Changing a minibinder against CutA

The target was the divalent-cation tolerance protein CutA from Magnetococcales.

Target sequence: MAMILIWSTLPKEEMALQLGQQLVEEQLVACAHLLPAGRSVYRWQGALQQEVEWTLLLKTRESLYSQVERRLRELHPYEVPEIMATAVVQVWQGYLDWVQASAPEQSMENA

Starting binder sequence: GLSEEVFFELVAQFLREYLRLAEAGGESEFSPKDQKLIAKYVIRRARAEYRRLEAQLQQQQQQ

Here is the predicted structure of the unmutated complex.
Amino acid sequence: MAMILIWSTLPKEEMALQLGQQLVEEQLVACAHLLPAGRSVYRWQGALQQEVEWTLLLKTRESLYSQVERRLRELHPYEVPEIMATAVVQVWQGYLDWVQASAPEQSMENA
Amino acid sequence: GLSEEVFFELVAQFLREYLRLAEAGGESEFSPKDQKLIAKYVIRRARAEYRRLEAQLQQQQQQ
Repeated sequence: MAMILIWSTLPKEEMALQLGQQLVEEQLVACAHLLPAGRSVYRWQGALQQEVEWTLLLKTRESLYSQVERRLRELHPYEVPEIMATAVVQVWQGYLDWVQASAPEQSMENA
Repeated sequence: GLSEEVFFELVAQFLREYLRLAEAGGESEFSPKDQKLIAKYVIRRARAEYRRLEAQLQQQQQQ
């Protein structure tokens, strides 16, 4: 079972912290790491935008991606939130063991 | 099932929690844009918790 990083971007620091804490408490992720504020540049409705945003980096097992995505979609304030995963191609076994213990596999949920 | 009053209590609870954390982080004034984002976030948290509690109650009633 592989480890993944899940990335999401939020408009307020406290939202990102609360969401990260909630995901850890629910054991959907082993770690929620909030990066310092950054600036996003993108086009929206035909206009160039610049926003201050916070990247939430989540570390978990691949099998939990769908549950993490569902929780983020449920809570995230944006209509089209950034939610994406990158594969961890190599990881020290001790850290992988810790991640898998901290975010154990869960039964498929109805919802 | 759960009453509407429970939902409104959850909204109030999550709003107070958010404002307390924001104040601790040094933020006490919010633009109209931020107010809308915070409200949407708080309501979504409350709705998610309401659904969770409702599902939990439904399981207990199936014993």

All structures and binding effects described here were predicted by computer, and none was measured in a lab.

The first mutant changed binder Leu21 to Gly and Tyr41 to Phe. Leu21 had rested against target Gln18, while Tyr41 had touched target Met15, Gln18 and Pro77 and hydrogen-bonded to Gln18. The pair was predicted to strengthen binding and became the running best. Phe41 lay against target Met15, Gln18 and Leu19, and Gly21 made little contact. Target Gln18 now met binder Tyr18 and the backbone of binder Glu17. Removing bulk may have let the first helix settle closer, though neither change was tested alone.

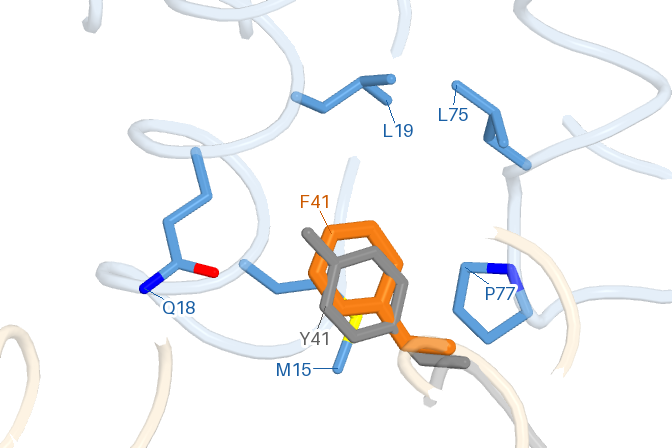
Binder Tyr41 to Phe, with the old side chain gray, the new one orange, and target Met15, Gln18, Leu19, Leu75 and Pro77 blue. Throughout, dashed lines are the polar contacts of just the one model drawn; the text follows the consensus of the predictions, so the two can differ.

Next, binder Tyr18, which lay on the first helix against target Glu14, Met15 and Gln18, was changed to Trp. The modelled interaction got weaker. Trp18 reached target Lys12 but left Gln18, and binder Ala22 lost target Glu14, suggesting that the larger ring fitted less well.

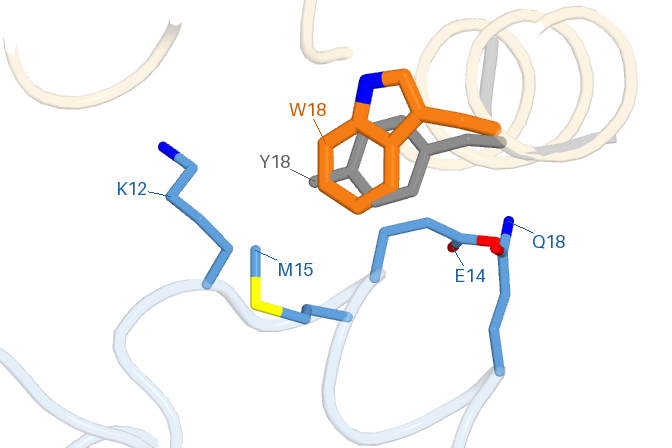
Binder Tyr18 to Trp, beside target Lys12, Glu14, Met15 and Gln18.

Gly25 to Asn altered a position on the binder's first helix with no lasting target contact. The score was essentially unchanged, so Gly stayed. Asn25 hydrogen-bonded to target Glu14, but such a bond may only repay the cost of displacing water.

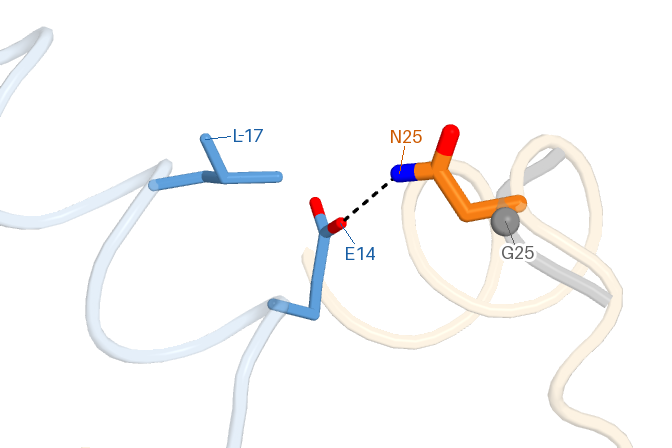
Binder Gly25 to Asn, near target Glu14 and Leu17.

On the binder's second helix, Asp34 to Gln came with Arg44 to Gln. Asp34 had formed a salt bridge with target Lys12. Arg44 had lain along target Leu75, His76 and Pro77, bonding to the His76 backbone and pairing with Glu79. This mutant was far inferior by the score. It could not be placed reliably on the target. Losing both charge pairs may have contributed, but their effects could not be separated.

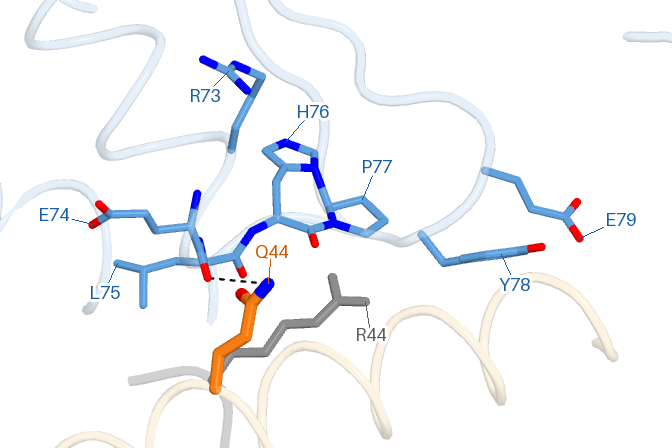
Binder Arg44 to Gln, along target Arg73 through Glu79.

Binder Phe30, a loop residue with no consistent hold on the target, was changed to Tyr. This was expected to enhance affinity and was carried forward. Tyr30 made no stable contact in this model either, but binder Glu27 traded its salt bridge with target Lys12 for packing against that residue and a hydrogen bond to the target's Glu14 backbone. The benefit may have come indirectly, through the shape of the loop.

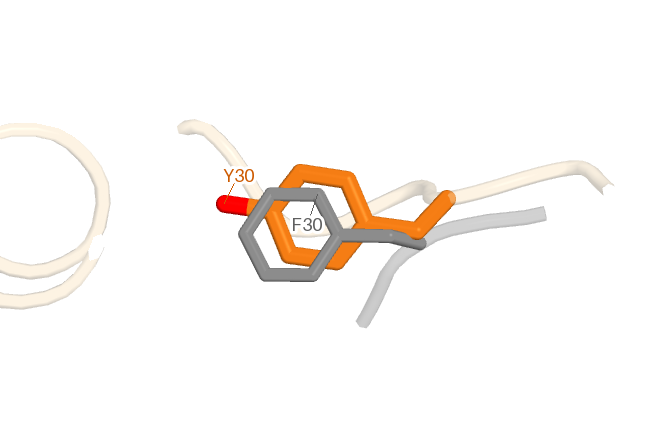
Binder Phe30 to Tyr, with no target residue near enough to draw.

Another mutant combined binder Glu17 to Pro and Ala22 to Asp. The Glu17 backbone had bonded to target Gln18, and Ala22 had touched target Glu14. Predicted binding weakened sharply. Pro17 touched target Glu14, Asp22 had no lasting partner, and binder Glu27 lost its grip. Proline tends to disrupt helices, and Asp brought a negative charge near Glu14, so either could have been responsible.

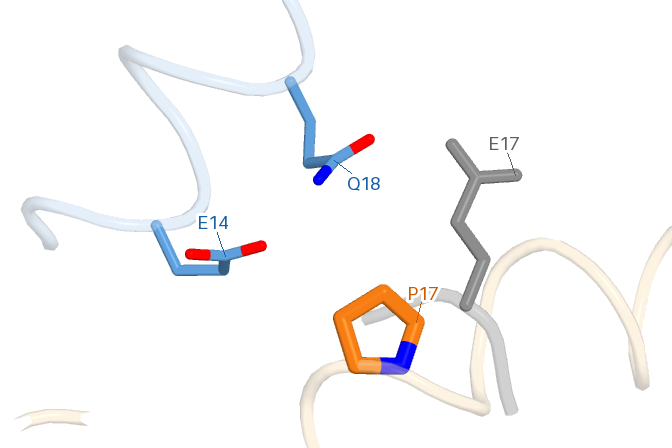
Binder Glu17 to Pro, near target Glu14 and Gln18.

Binder Ala22 to Leu was then paired with Glu27 to Arg. Ala22 had sat against target Glu14, while Glu27 had held target Lys12 and the Glu14 backbone. The modelled interaction got much weaker. Leu22 still touched Glu14, but Arg27 found no regular contact, and binder Leu37 left target Tyr78. Crowding at position 22 and repulsion between Arg27 and target Lys12 were both plausible causes.

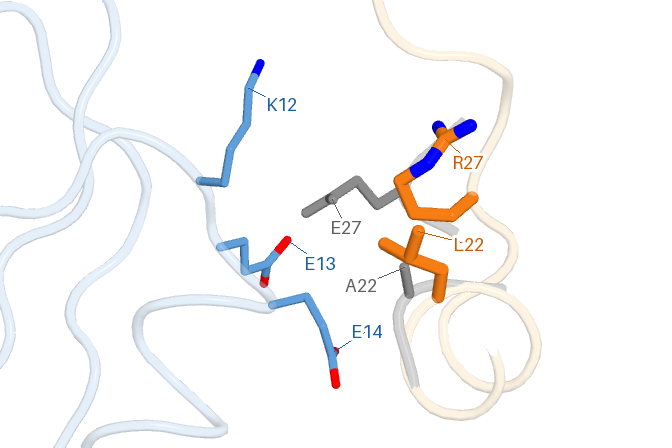
Binder Glu27 to Arg and Ala22 to Leu, beside target Lys12, Glu13 and Glu14.

Ala22 to Tyr and Arg44 to Trp put a ring on each binder helix. Ala22 had contacted target Glu14, and Arg44 target Leu75 and His76. The pair was expected to reduce affinity greatly. No dependable bound arrangement emerged, so excess bulk was only a guess at the cause.

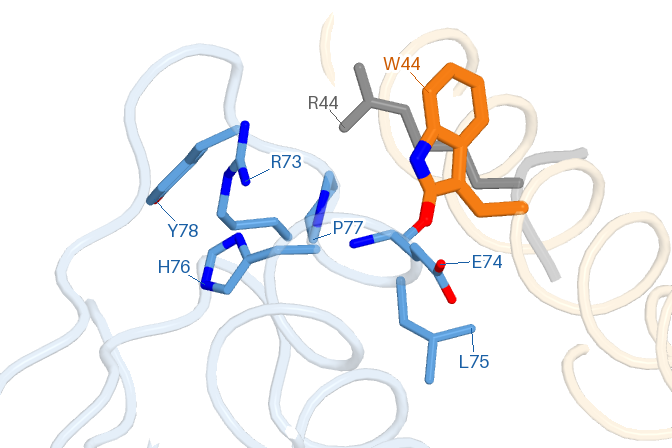
Binder Arg44 to Trp, along target Arg73 through Tyr78.

Binder Ala22 to Leu was also tried alone, replacing the methyl group that met target Glu14. By the score, it was far inferior to the running best. Leu22 kept that contact, but binder Glu27 lost target Lys12 and the Glu14 backbone. Leu was therefore damaging even without Arg27, probably because it pushed the neighboring loop away from the target.

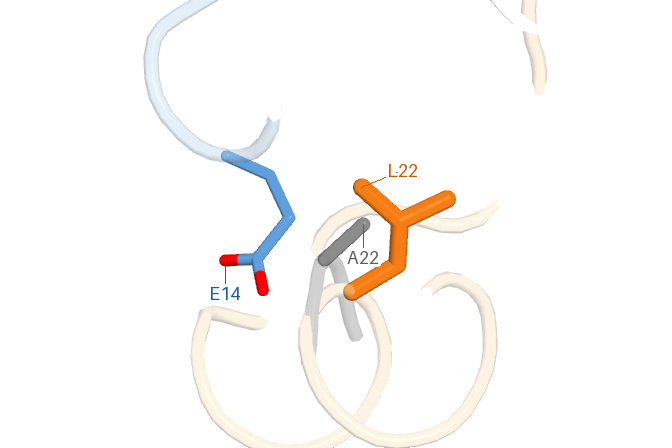
Binder Ala22 to Leu, beside target Glu14.

The next mutant changed binder Tyr18 to Phe and Gly21 to Leu. Tyr18 had covered target Glu14, Met15 and Gln18, while Gly21 had only grazed Glu14 and Gln18. Binding was predicted to weaken greatly. Phe18 kept the same partners and Leu21 rested on target Gln18, but binder Glu27 again came loose. The restored leucine may have acted as a wedge, although the missing hydroxyl could also have mattered.

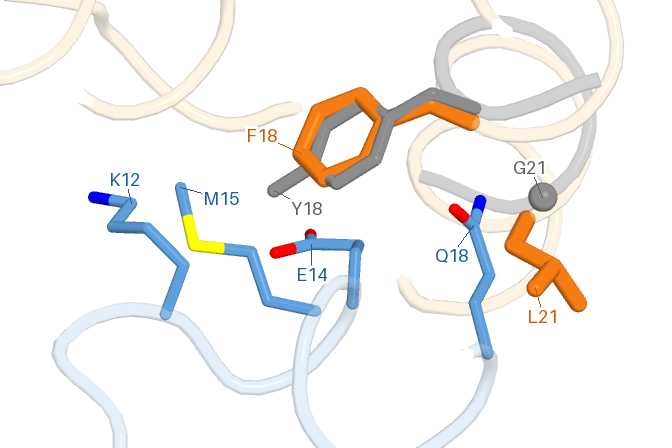
Binder Tyr18 to Phe and Gly21 to Leu, near target Lys12, Glu14, Met15 and Gln18.

Binder Arg44 to Asn was combined with Ala48 to Ile, a helical turn away. Arg44 had touched target Leu75 and His76 and bonded to the His76 backbone, and Ala48 had touched target Glu74. The modelled interaction got stronger, making this the running best. Asn44 hydrogen-bonded to the backbone of target Glu74 and Leu75, and Ile48 spread over target Arg71, Glu74 and Leu75. Binder Glu27 also gained a bond to the target's Glu13 backbone. Together these contacts presumably outweighed binder Arg51 approaching the like charges of target Arg70 and Arg71.

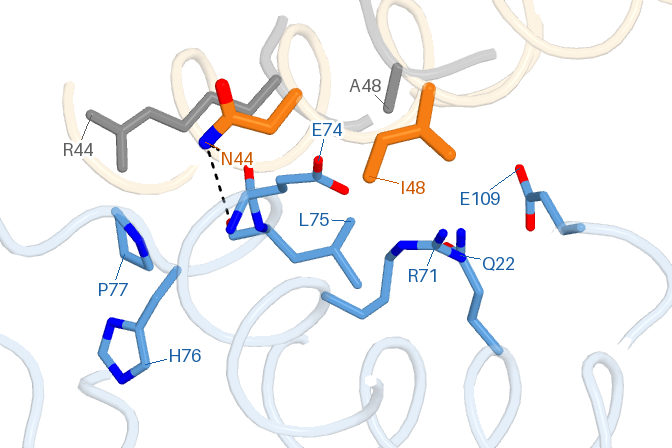
Binder Arg44 to Asn and Ala48 to Ile, near target Arg71, Glu74, Leu75 and His76.

Binder Lys33, which formed a salt bridge with target Glu51, was changed to Ser. Predicted affinity stayed about level, and Lys was retained. Ser33 had no persistent contact, and binder Arg51 was no longer close to target Arg70. The bridge may have been worth little, or reduced repulsion may have offset its loss.

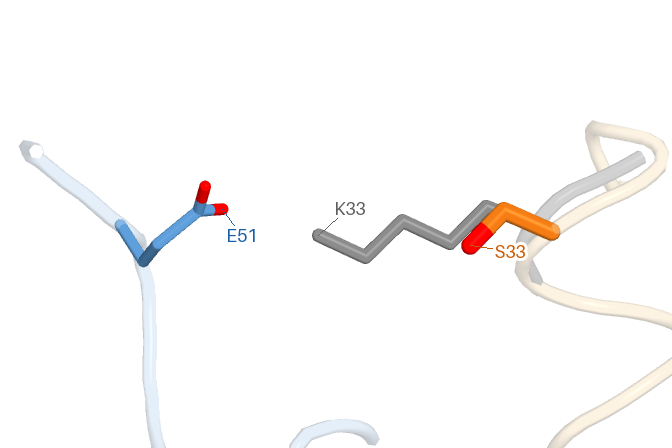
Binder Lys33 to Ser, near target Glu51.

Binder Tyr18 to Asn came with Ile48 to Arg. Tyr18 had lain across target Glu14, Met15 and Gln18, and Ile48 across target Arg71, Glu74 and Leu75. A large reduction in affinity was expected. Asn18 made only a hydrogen bond to target Gln18, and binder Ala22 and Glu27 lost contacts. Arg48 still touched target Leu75 and Arg71 but put its charge beside the latter. Lost packing and repulsion could both have contributed.

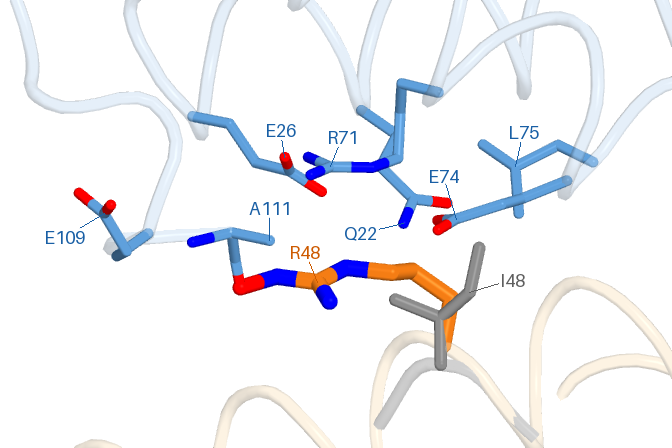
Binder Ile48 to Arg, near target Arg71, Glu74 and Leu75.

In another pair, binder Glu17 to Lys joined Asp34 to Ser. Glu17 had bonded through its backbone to target Gln18, and Asp34 had paired with target Lys12. The mutant scored as far inferior. Lys17 preserved the backbone bond, but Ser34 offered Lys12 only a hydrogen bond, and binder Glu27 lost its contacts. The missing salt bridge was a reasonable suspect, though it was not isolated.

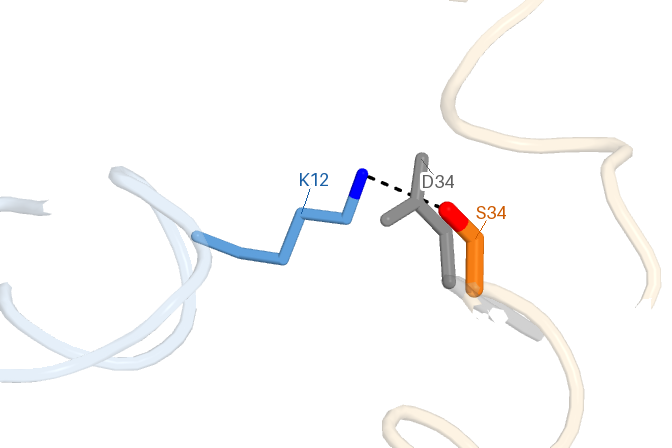
Binder Asp34 to Ser, beside target Lys12.

Binder Phe41, seated against target Met15, Gln18 and Leu19, was changed to Lys. This was predicted to weaken binding severely. The model gave no trustworthy placement, probably because a flexible, charged side chain was a poor substitute for a ring on this largely hydrophobic patch.

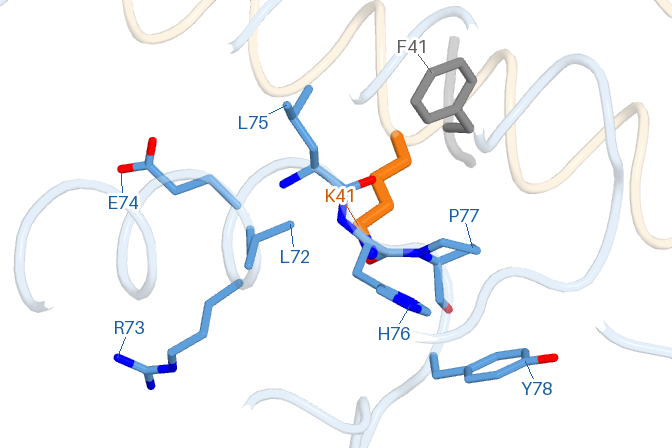
Binder Phe41 to Lys, laid onto the earlier design's pose, with target Leu72 through Tyr78.

Binder Leu37 to Arg was tried with Lys40 to Asn. Leu37 had nestled against target Pro11, Pro77 and Tyr78, while Lys40 had touched Pro77 and bonded to its backbone. The modelled interaction became far weaker. The binder's position was too uncertain to assign contacts. Placing a charge among those rings may have been costly, as may shortening residue 40.

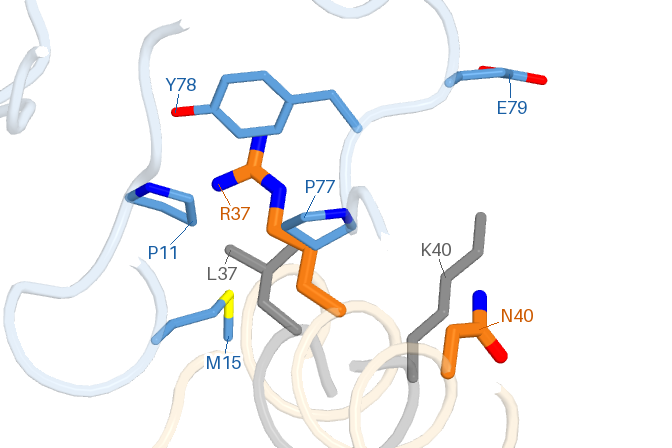
Binder Leu37 to Arg and Lys40 to Asn, near target Pro11, Met15, Pro77 and Tyr78.

The best design overall carried Leu21 to Gly, Phe30 to Tyr, Tyr41 to Phe, Arg44 to Asn and Ala48 to Ile. It was far superior to the start by the score, with a confidently predicted interface in which binder Tyr30 also touched target Lys12.

Final binder sequence: GLSEEVFFELVAQFLREYLRGAEAGGESEYSPKDQKLIAKFVINRARIEYRRLEAQLQQQQQQ

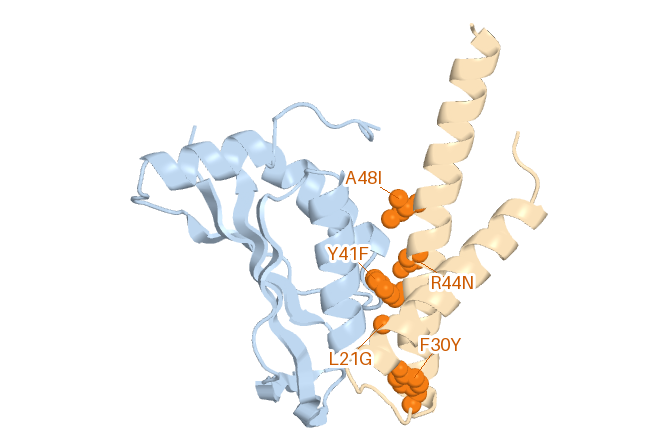
The final complex, with the target pale blue, the binder pale orange and side chains that differ from the start as orange spheres.

For this target, the predictions favored a binder with ring and hydrophobic side chains at the main packing sites: Tyr18 and Phe41 around target Met15 and Gln18, Leu37 against target Pro11, Pro77 and Tyr78, and Ile48 by target Leu75. They favored small residues at binder positions 21 and 22, and Tyr at loop position 30. The preferred polar contacts were binder Asp34 with target Lys12, binder Glu27 with the backbone of target Glu13 and Glu14, and binder Asn44 with the backbone of target Glu74 and Leu75. Binder positions 25 and 33 mattered little in the changes tried.

Single changes argued against Trp at binder position 18, bulk at 22 and a positive charge at 41. Less directly, paired changes argued against Pro at 17, Arg at 27, 37 or 48, and removing the acid at 34. Many of the poorest mutants also loosened binder Glu27 without changing it, so the predictions favored designs that left this loop seated on the target.